The target was RNA polymerase subunit sigma from a Flavobacteriaceae bacterium.

Target sequence: MSSLNYKELHINNLILACKRKDQNAQMELYQRYYQPLYHAAYAILKNRDDAQDAMQEGMITAFEKLDQFQGEGNFGGWLRKIVVRKSIRYYHYNKRNIGDSSLENNTELSENPDTEDTEFPNFSSEQLDRALGKLTHRYSLILKMYYLEGYTHEEISELLHWSYSNCRTTLSRAKTQLKKHLHEGTKD

Starting minibinder sequence: MSEREREIEELADELVRELRERFNLSEEFAERIRRLVVAYFAFGVPAGDPPEAYRRIKERFIEFLEDD

The predicted pose of the binder on its target:
């Protein structure tokens, strides 16, 4: 049995090895997921450094809580929910230290050596962002949380500090606007 | 195209065919929905997460289309 090549392990076996604190398994799990998780964070935060921080904090949290994943359902979805929650936390507080008058100066942060500016296959992310980019960020966020990330109305209300009624109303309006933009795009 | 990308495209085609018939979508609107489905699979669903992700995505898109 060839168990030495972590890149060939089925995800279920890779998770079991990660639960046993196998550092090579943890690195492989990180390598399989860091790109889509970064894109999920970036879709919320629109800032490269914040998205990388949220993704990395989410991965650390996921390894700490890995025993809580009971094998039910989608591991990628479980992991993504952790990263998305970190990203919403960053977004909601606006990173006040960064959001001051220096936003448009956009300091040219050097590439993080861990995460060379890799050629992400981000074509699908672009299509999603384009469709949602015609909406206010508030509308696109709630649509992503409900339809793409699977949060309930109650969870969204808690995370965004909205009333349940405001959550339902905002989601309904966001959906209507997205459908309108999708229909109008037939004229390209 | 990788085998994963091919599987995503096939799942998207199947889902959109069902949605188009159920909701009588125009071909152009159905194609835009298809692109959102593909993006959701590629954007948020890593390799190794097949049929459960499909079922969840289908339910959400049905819900999205029903509430007008």
């Amino acid at each position: 049995m060839s168990s030495l090549n972590y890149k060939e392990l089925h995800i279920n076996n890779l998770i079991l090895a990660c639960k046993r604190k196998d550092q090579n398994a943890q690195m492989e799990l990180y390598q399989r997921y860091y790109q889509p998780l970064y894109h999920a964070a970036y879709a919320i935060l629109k800032n490269r450094d914040d998205a990388q921080d949220a993704m990395q904090e989410g991965m650390i949290t996921a390894f700490e809580k890995l025993d809580q994943f009971q094998g039910e359902g989608n591991f990628g979805g479980w992991l993504r929910k952790i990263v998305v929650r970190k990203s919403i936390r960053y977004y909601h507080y606006n990173k006040r230290n960064i959001g001051d008058s220096s936003l448009e100066n956009n300091t040219e942060l050097s590439e993080n050596p861990d995460t060379e500016d890799t050629e992400f296959p981000n074509f699908s992310s672009e299509q999603l962002d384009r469709a949602l980019g015609k909406l206010t960020h508030r509308y696109s966020l709630i649509l992503k949380m409900y339809y793409l990330e699977g949060y309930t109305h109650e969870e969204i209300s808690e995370l965004l500090h909205w009333s349940y009624s405001n959550c339902r109303t905002t989601l309904s309006r966001a959906k209507t606007q997205l459908k309108k933009h999708l229909h109008e795009g037939t004229k390209d | 195209m990788s085998e994963r990308e091919r599987e995503i495209e096939e799942l998207a085609d199947e889902l959109v065919r069902e949605l188009r018939e159920r909701f009588n979508l125009s071909e152009e609107f159905a194609e835009r929905i298809r692109r959102l489905v593909v993006a959701y699979f590629a954007f948020g669903v890593p390799a190794g997460d097949p049929p459960e992700a499909y079922r969840r995505i289908k339910e959400r898109f049905i819900e999205f289309l029903e509430d007008d």

All structures were computed, and every effect on binding is a prediction rather than a measurement.

## Design 1: G44L

G44L, in binder helix 2, came out far ahead of the starting design in the prediction. The start had no reliably modeled binding position, whereas L44 now rested against target R80 and L148. Leucine probably supplied nonpolar surface that glycine lacked, and may also have steadied the helix. This design became the running best.

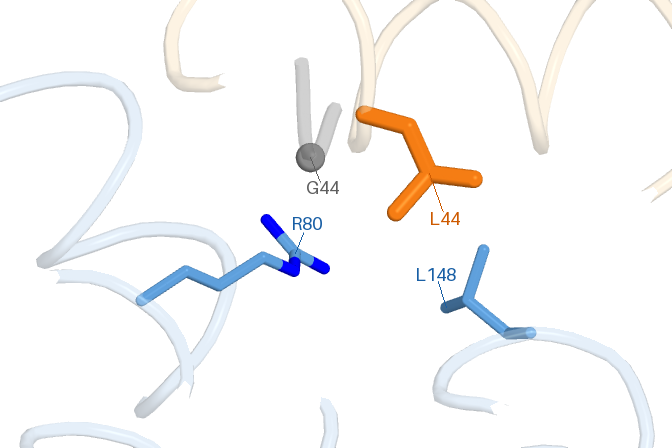
G44L beside target R80 and L148, with the old side chain gray, the new one orange and target residues blue. These views use one predicted model apiece and draw its polar contacts as dashes; the text goes by what most predictions agree on, which may be fewer bonds.

## Design 2: R4K/L36F

R4K/L36F was strongly disfavored by the calculation and was discarded. In the running best, R4 in helix 1 made no consistent target contact, while L36 in helix 2 nestled against target A131, L132 and L178. The variant could not be placed with confidence. Phenylalanine may have been too bulky for this aliphatic patch, although neither substitution was tested alone.

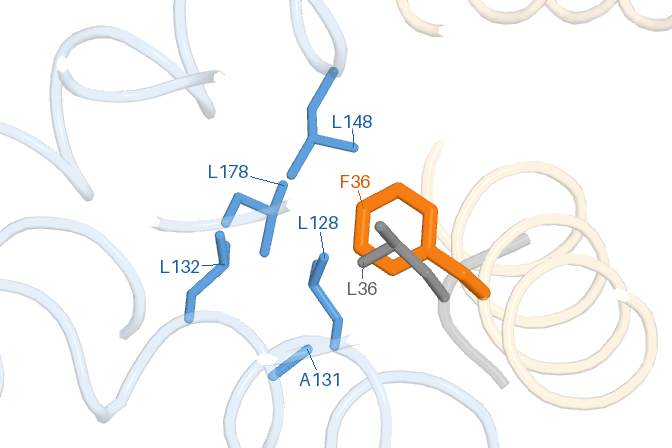
L36F among target L128, A131, L132, L148 and L178.

## Design 3: E9N

E9N, in binder helix 1, left the prediction essentially unchanged and was not kept. Neither glutamate nor asparagine engaged the target steadily, which probably explains why removing the charge mattered little.

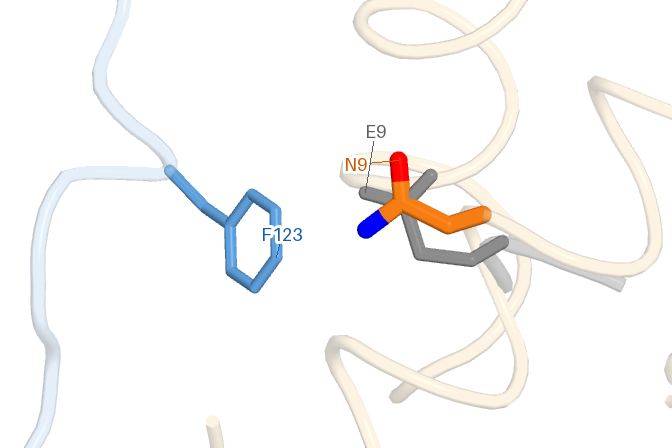
E9N, shown with target F123.

## Design 4: A42G/P46F

With A42G/P46F, the design fell far behind the running best in the prediction and was dropped. A42 in helix 2 had touched target F123, and P46 in the following loop had lain against target P36; afterward, no dependable binding arrangement emerged. Glycine favors helices less than alanine does, and replacing proline frees the backbone, so either change could have loosened this region.

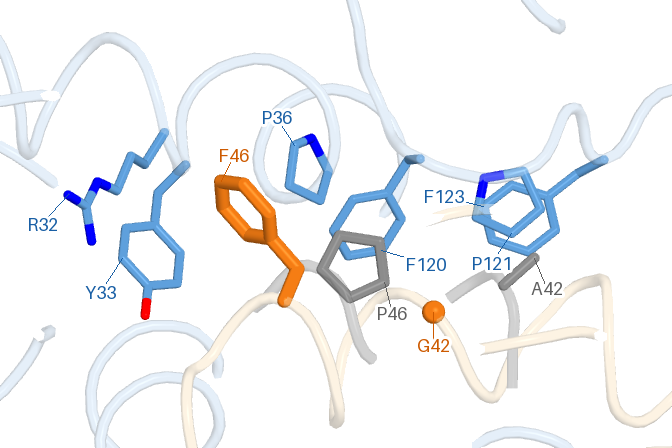
A42G and P46F with target residues including Y33, P36 and F123.

## Design 5: R60W/F64W

The calculation heavily disfavored R60W/F64W, both in helix 3, and the running best stood. Binder R60 had hydrogen-bonded to the backbone of target Y146 and G150 and leaned on Y146 and Y147. Binder F64 had sat among target Y147, K175, L178, K179 and L182, with a backbone hydrogen bond to K179. The variant had no convincing docked position, possibly because one or both tryptophans were too large.

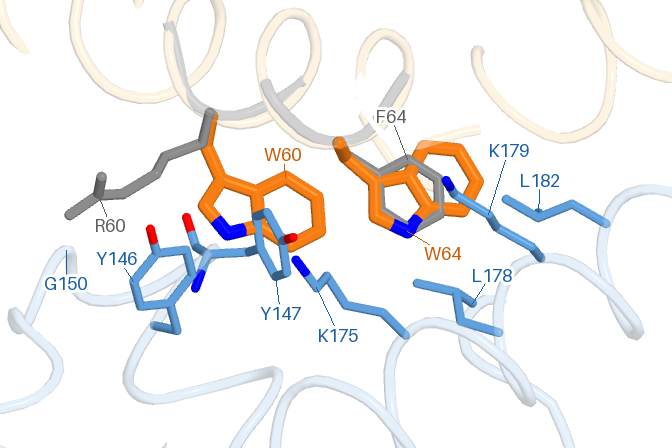
R60W/F64W laid onto the earlier design's pose, with target residues including Y146, Y147, K175 and L182.

## Design 6: D49Y/D67Y

The loop substitutions D49Y/D67Y came out far behind in the prediction and were rejected. Binder D49 had contacted target N74, including through a backbone hydrogen bond. Binder D67 had formed a salt bridge with target K175 and a backbone hydrogen bond to K179. With the tyrosines, the binder's placement became uncertain. Losing the charge pair was a plausible cause, but D49Y may also have contributed.

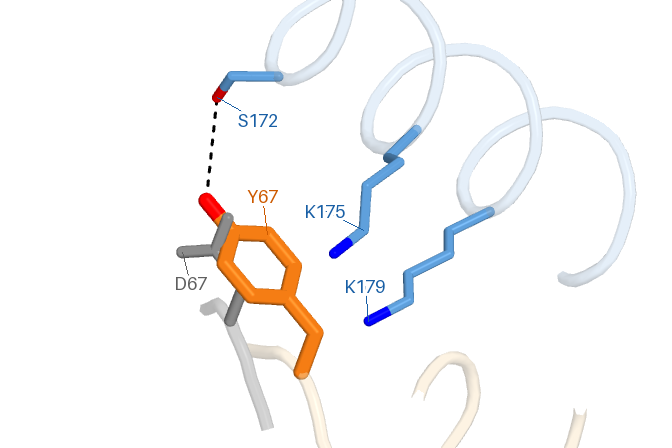
D67Y with target S172, K175 and K179.

## Design 7: A47F/R56H

A47F/R56H was favored by the calculation and joined G44L in the running best. In the binder loop, A47 had touched target Y33 and P36 and shared a backbone hydrogen bond with G77. F47 lost that bond but additionally reached target L37, G76 and R80. In helix 3, the hydrogen bonds from position 56 shifted from the backbone of target L148 and E149 to that of Y147 and L148.

Elsewhere, binder E5 gained contact with target F123, and binder D49 lost its hydrogen bond to target N74. The aromatic ring's broader packing could explain the gain, but its effect was not isolated.

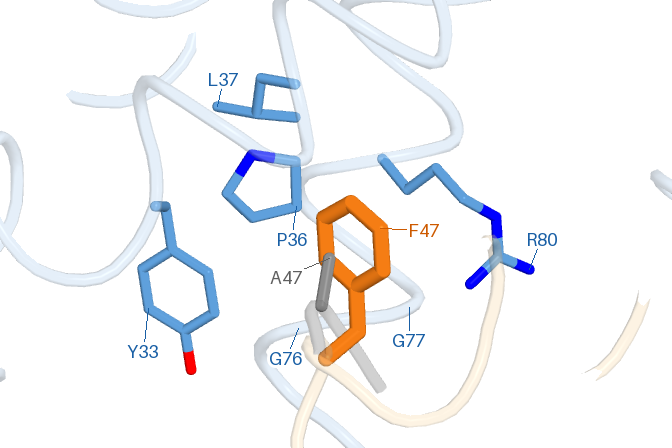
A47F with target Y33, P36, L37, G76, G77 and R80.

## Design 8: E5M

E5M, in helix 1, came out about level with the running best and was not adopted. Glutamate had touched target N122 and F123 and hydrogen-bonded to N122; methionine kept only the F123 contact. The polar interaction therefore seemed to add little to predicted binding.

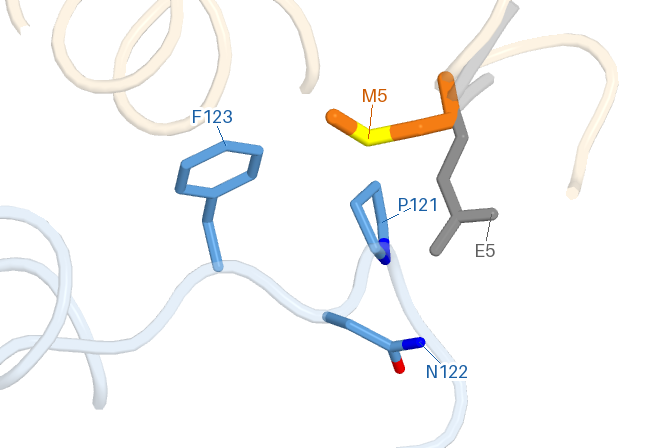
E5M near target P121, N122 and F123.

## Design 9: D68S

The calculation was largely indifferent to D68S, at the binder's C-terminus, so aspartate stayed. A salt bridge with target K179 gave way to a glancing contact, and binder E5 stopped packing against target F123. A charge pair at a potentially mobile chain end may have been worth little.

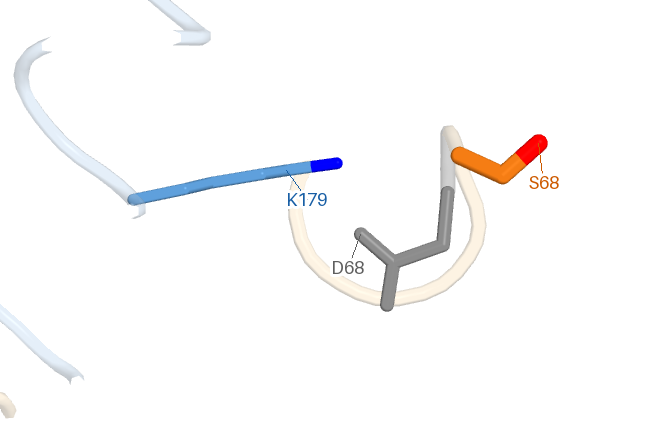
D68S beside target K179.

## Design 10: I8W/E63V

I8W/E63V came out behind in the prediction and was set aside. I8 in helix 1 had rested on target F123, while E63 in helix 3 had lain against target Y146 and hydrogen-bonded to it. Neither replacement held a consistent target contact. Either loss could have outweighed a new backbone hydrogen bond between binder F47 and target G76.

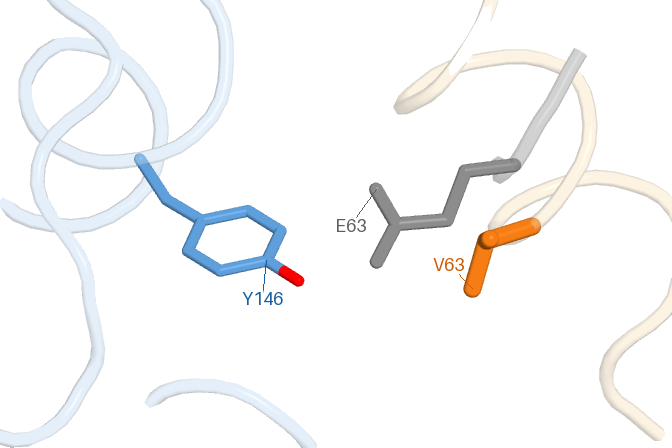
E63V with target Y146.

## Design 11: Y40F/R60S

The prediction put Y40F/R60S ahead, and both substitutions entered the running best. F40 in helix 2 kept tyrosine's contacts with target L128, Y147 and L148. S60 in helix 3 still touched target Y147 and now hydrogen-bonded to its backbone, giving up arginine's links to Y146 and G150. Binder E5 lost contact with target F123.

Removing a hydroxyl from nonpolar surroundings may have helped, as may a shorter side chain at position 60. The contacts alone did not settle the cause.

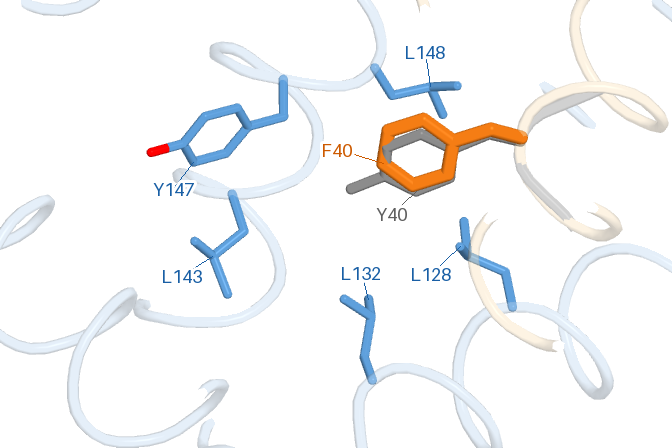
Y40F among target L128, L132, L143, Y147 and L148.

## Design 12: S60N

S60N was neither favored nor disfavored by the calculation, and serine was retained. Asparagine reproduced both the packing against target Y147 and the hydrogen bond to its backbone, suggesting that either small polar residue suited this helix 3 site.

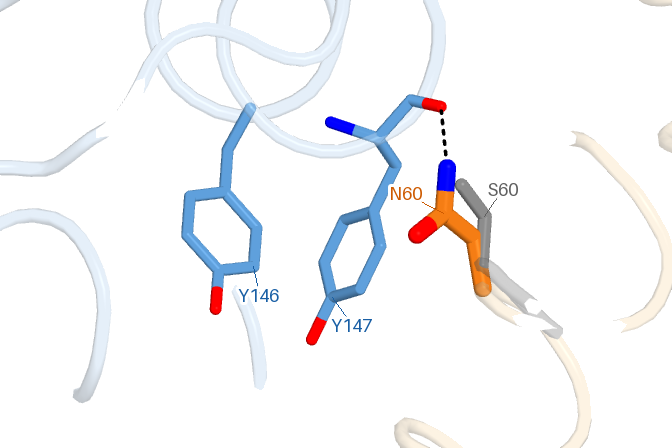
S60N beside target Y146 and Y147.

## Design 13: F29I

F29I, in helix 2, made little difference to the prediction and was not carried forward. Phenylalanine had spanned target L182 and H183, whereas isoleucine reached only H183. An aromatic ring appeared unnecessary here.

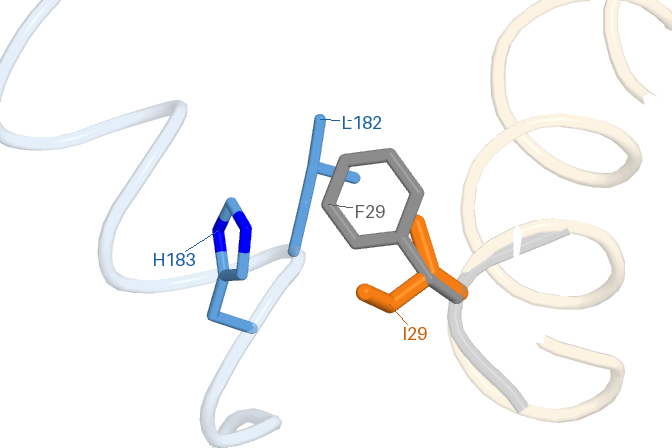
F29I with target L182 and H183.

## Design 14: V38L

With V38L, also in helix 2, the prediction was roughly a tie, and valine remained. Valine had only grazed target Q127, while the longer leucine met target F123. The contacts did not explain why this added packing brought no gain.

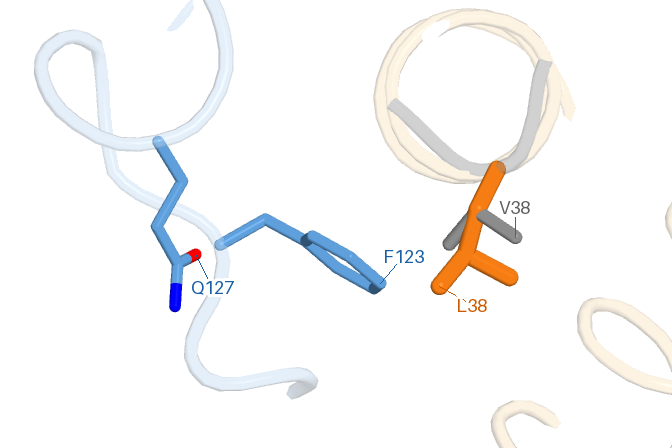
V38L near target F123 and Q127.

## Design 15: H56S

H56S came out about even with the running best and was not kept. Histidine in helix 3 had hydrogen-bonded to the backbone of target Y147 and L148, but the shorter serine made no lasting contact. Those bonds thus appeared dispensable for predicted binding.

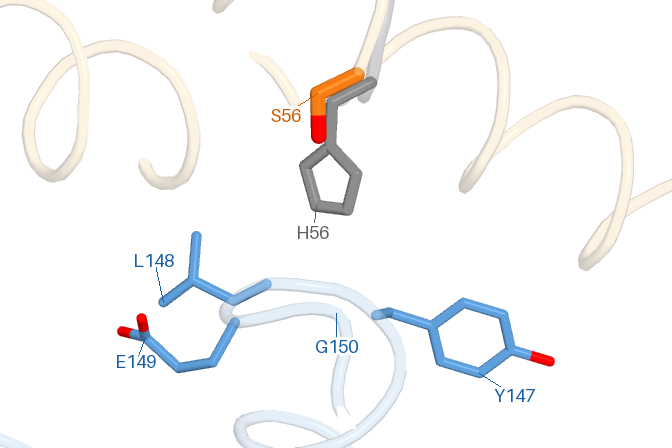
H56S with target Y147, L148, E149 and G150.

## Design 16: F29H/F40M

F29H/F40M, both in helix 2, left the prediction much as it was, and the running best stood. H29 preserved the contacts with target L182 and H183. M40 kept target L148 but lost L128 and Y147, while binder R32 gained contact with target E184. Both substitutions may have been tolerated, or their effects may have offset each other.

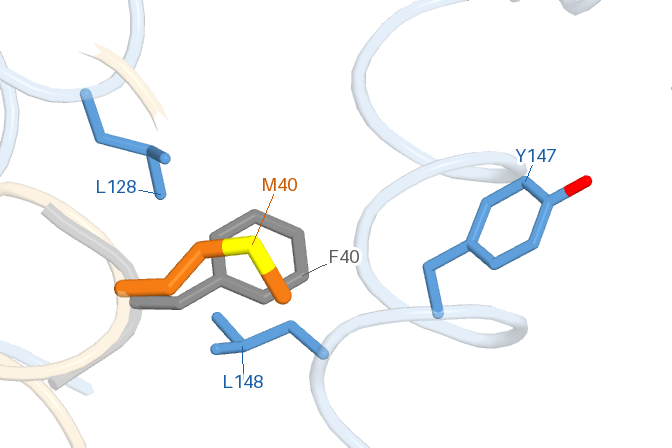
F40M with target L128, Y147 and L148.

## Final design and target preferences

The best overall was design 11, carrying Y40F/G44L/A47F/R56H/R60S. It came out far ahead of the start in the prediction, with a confidently modeled interface.

Final sequence: MSEREREIEELADELVRELRERFNLSEEFAERIRRLVVAFFAFLVPFGDPPEAYRHIKESFIEFLEDD

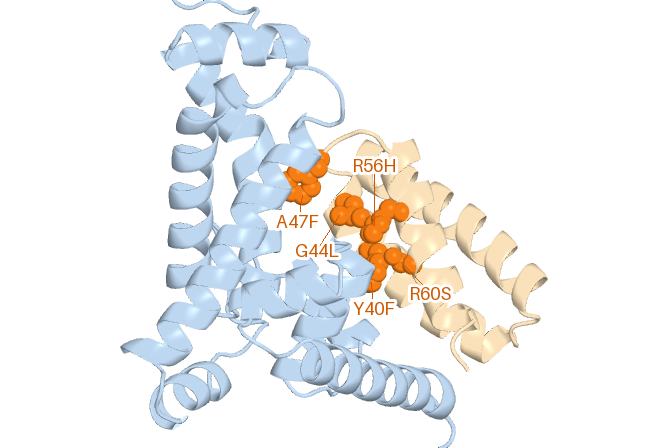
The whole final complex, with the target pale blue, the binder pale orange and side chains that differ from the start as orange spheres.

The predictions favored a nonpolar face on binder helix 2, formed by L36, A39, F40, F43 and L44, covering the region around target L128 and L148. Leucine in place of glycine at position 44 was the only individually demonstrated gain. Binder P46 and F47 extended this surface toward target P36, and binder F64 covered the patch around target L178 and L182.

Around this core, the favored design had a small polar residue at position 60 bonding to the target Y147 backbone, glutamate at 63 for target Y146, aspartate at 67 for target K175, and arginine at 32 for the backbone of target L182 and H183. Binder positions 5, 9, 29, 38, 56 and 68 tolerated the single substitutions tried.

On the evidence of paired substitutions, the predictions favored avoiding larger aromatics at binder positions 36, 60 and 64, replacement of A42 and P46, tyrosines at 49 and 67, and loss of the contacts made by I8 and E63.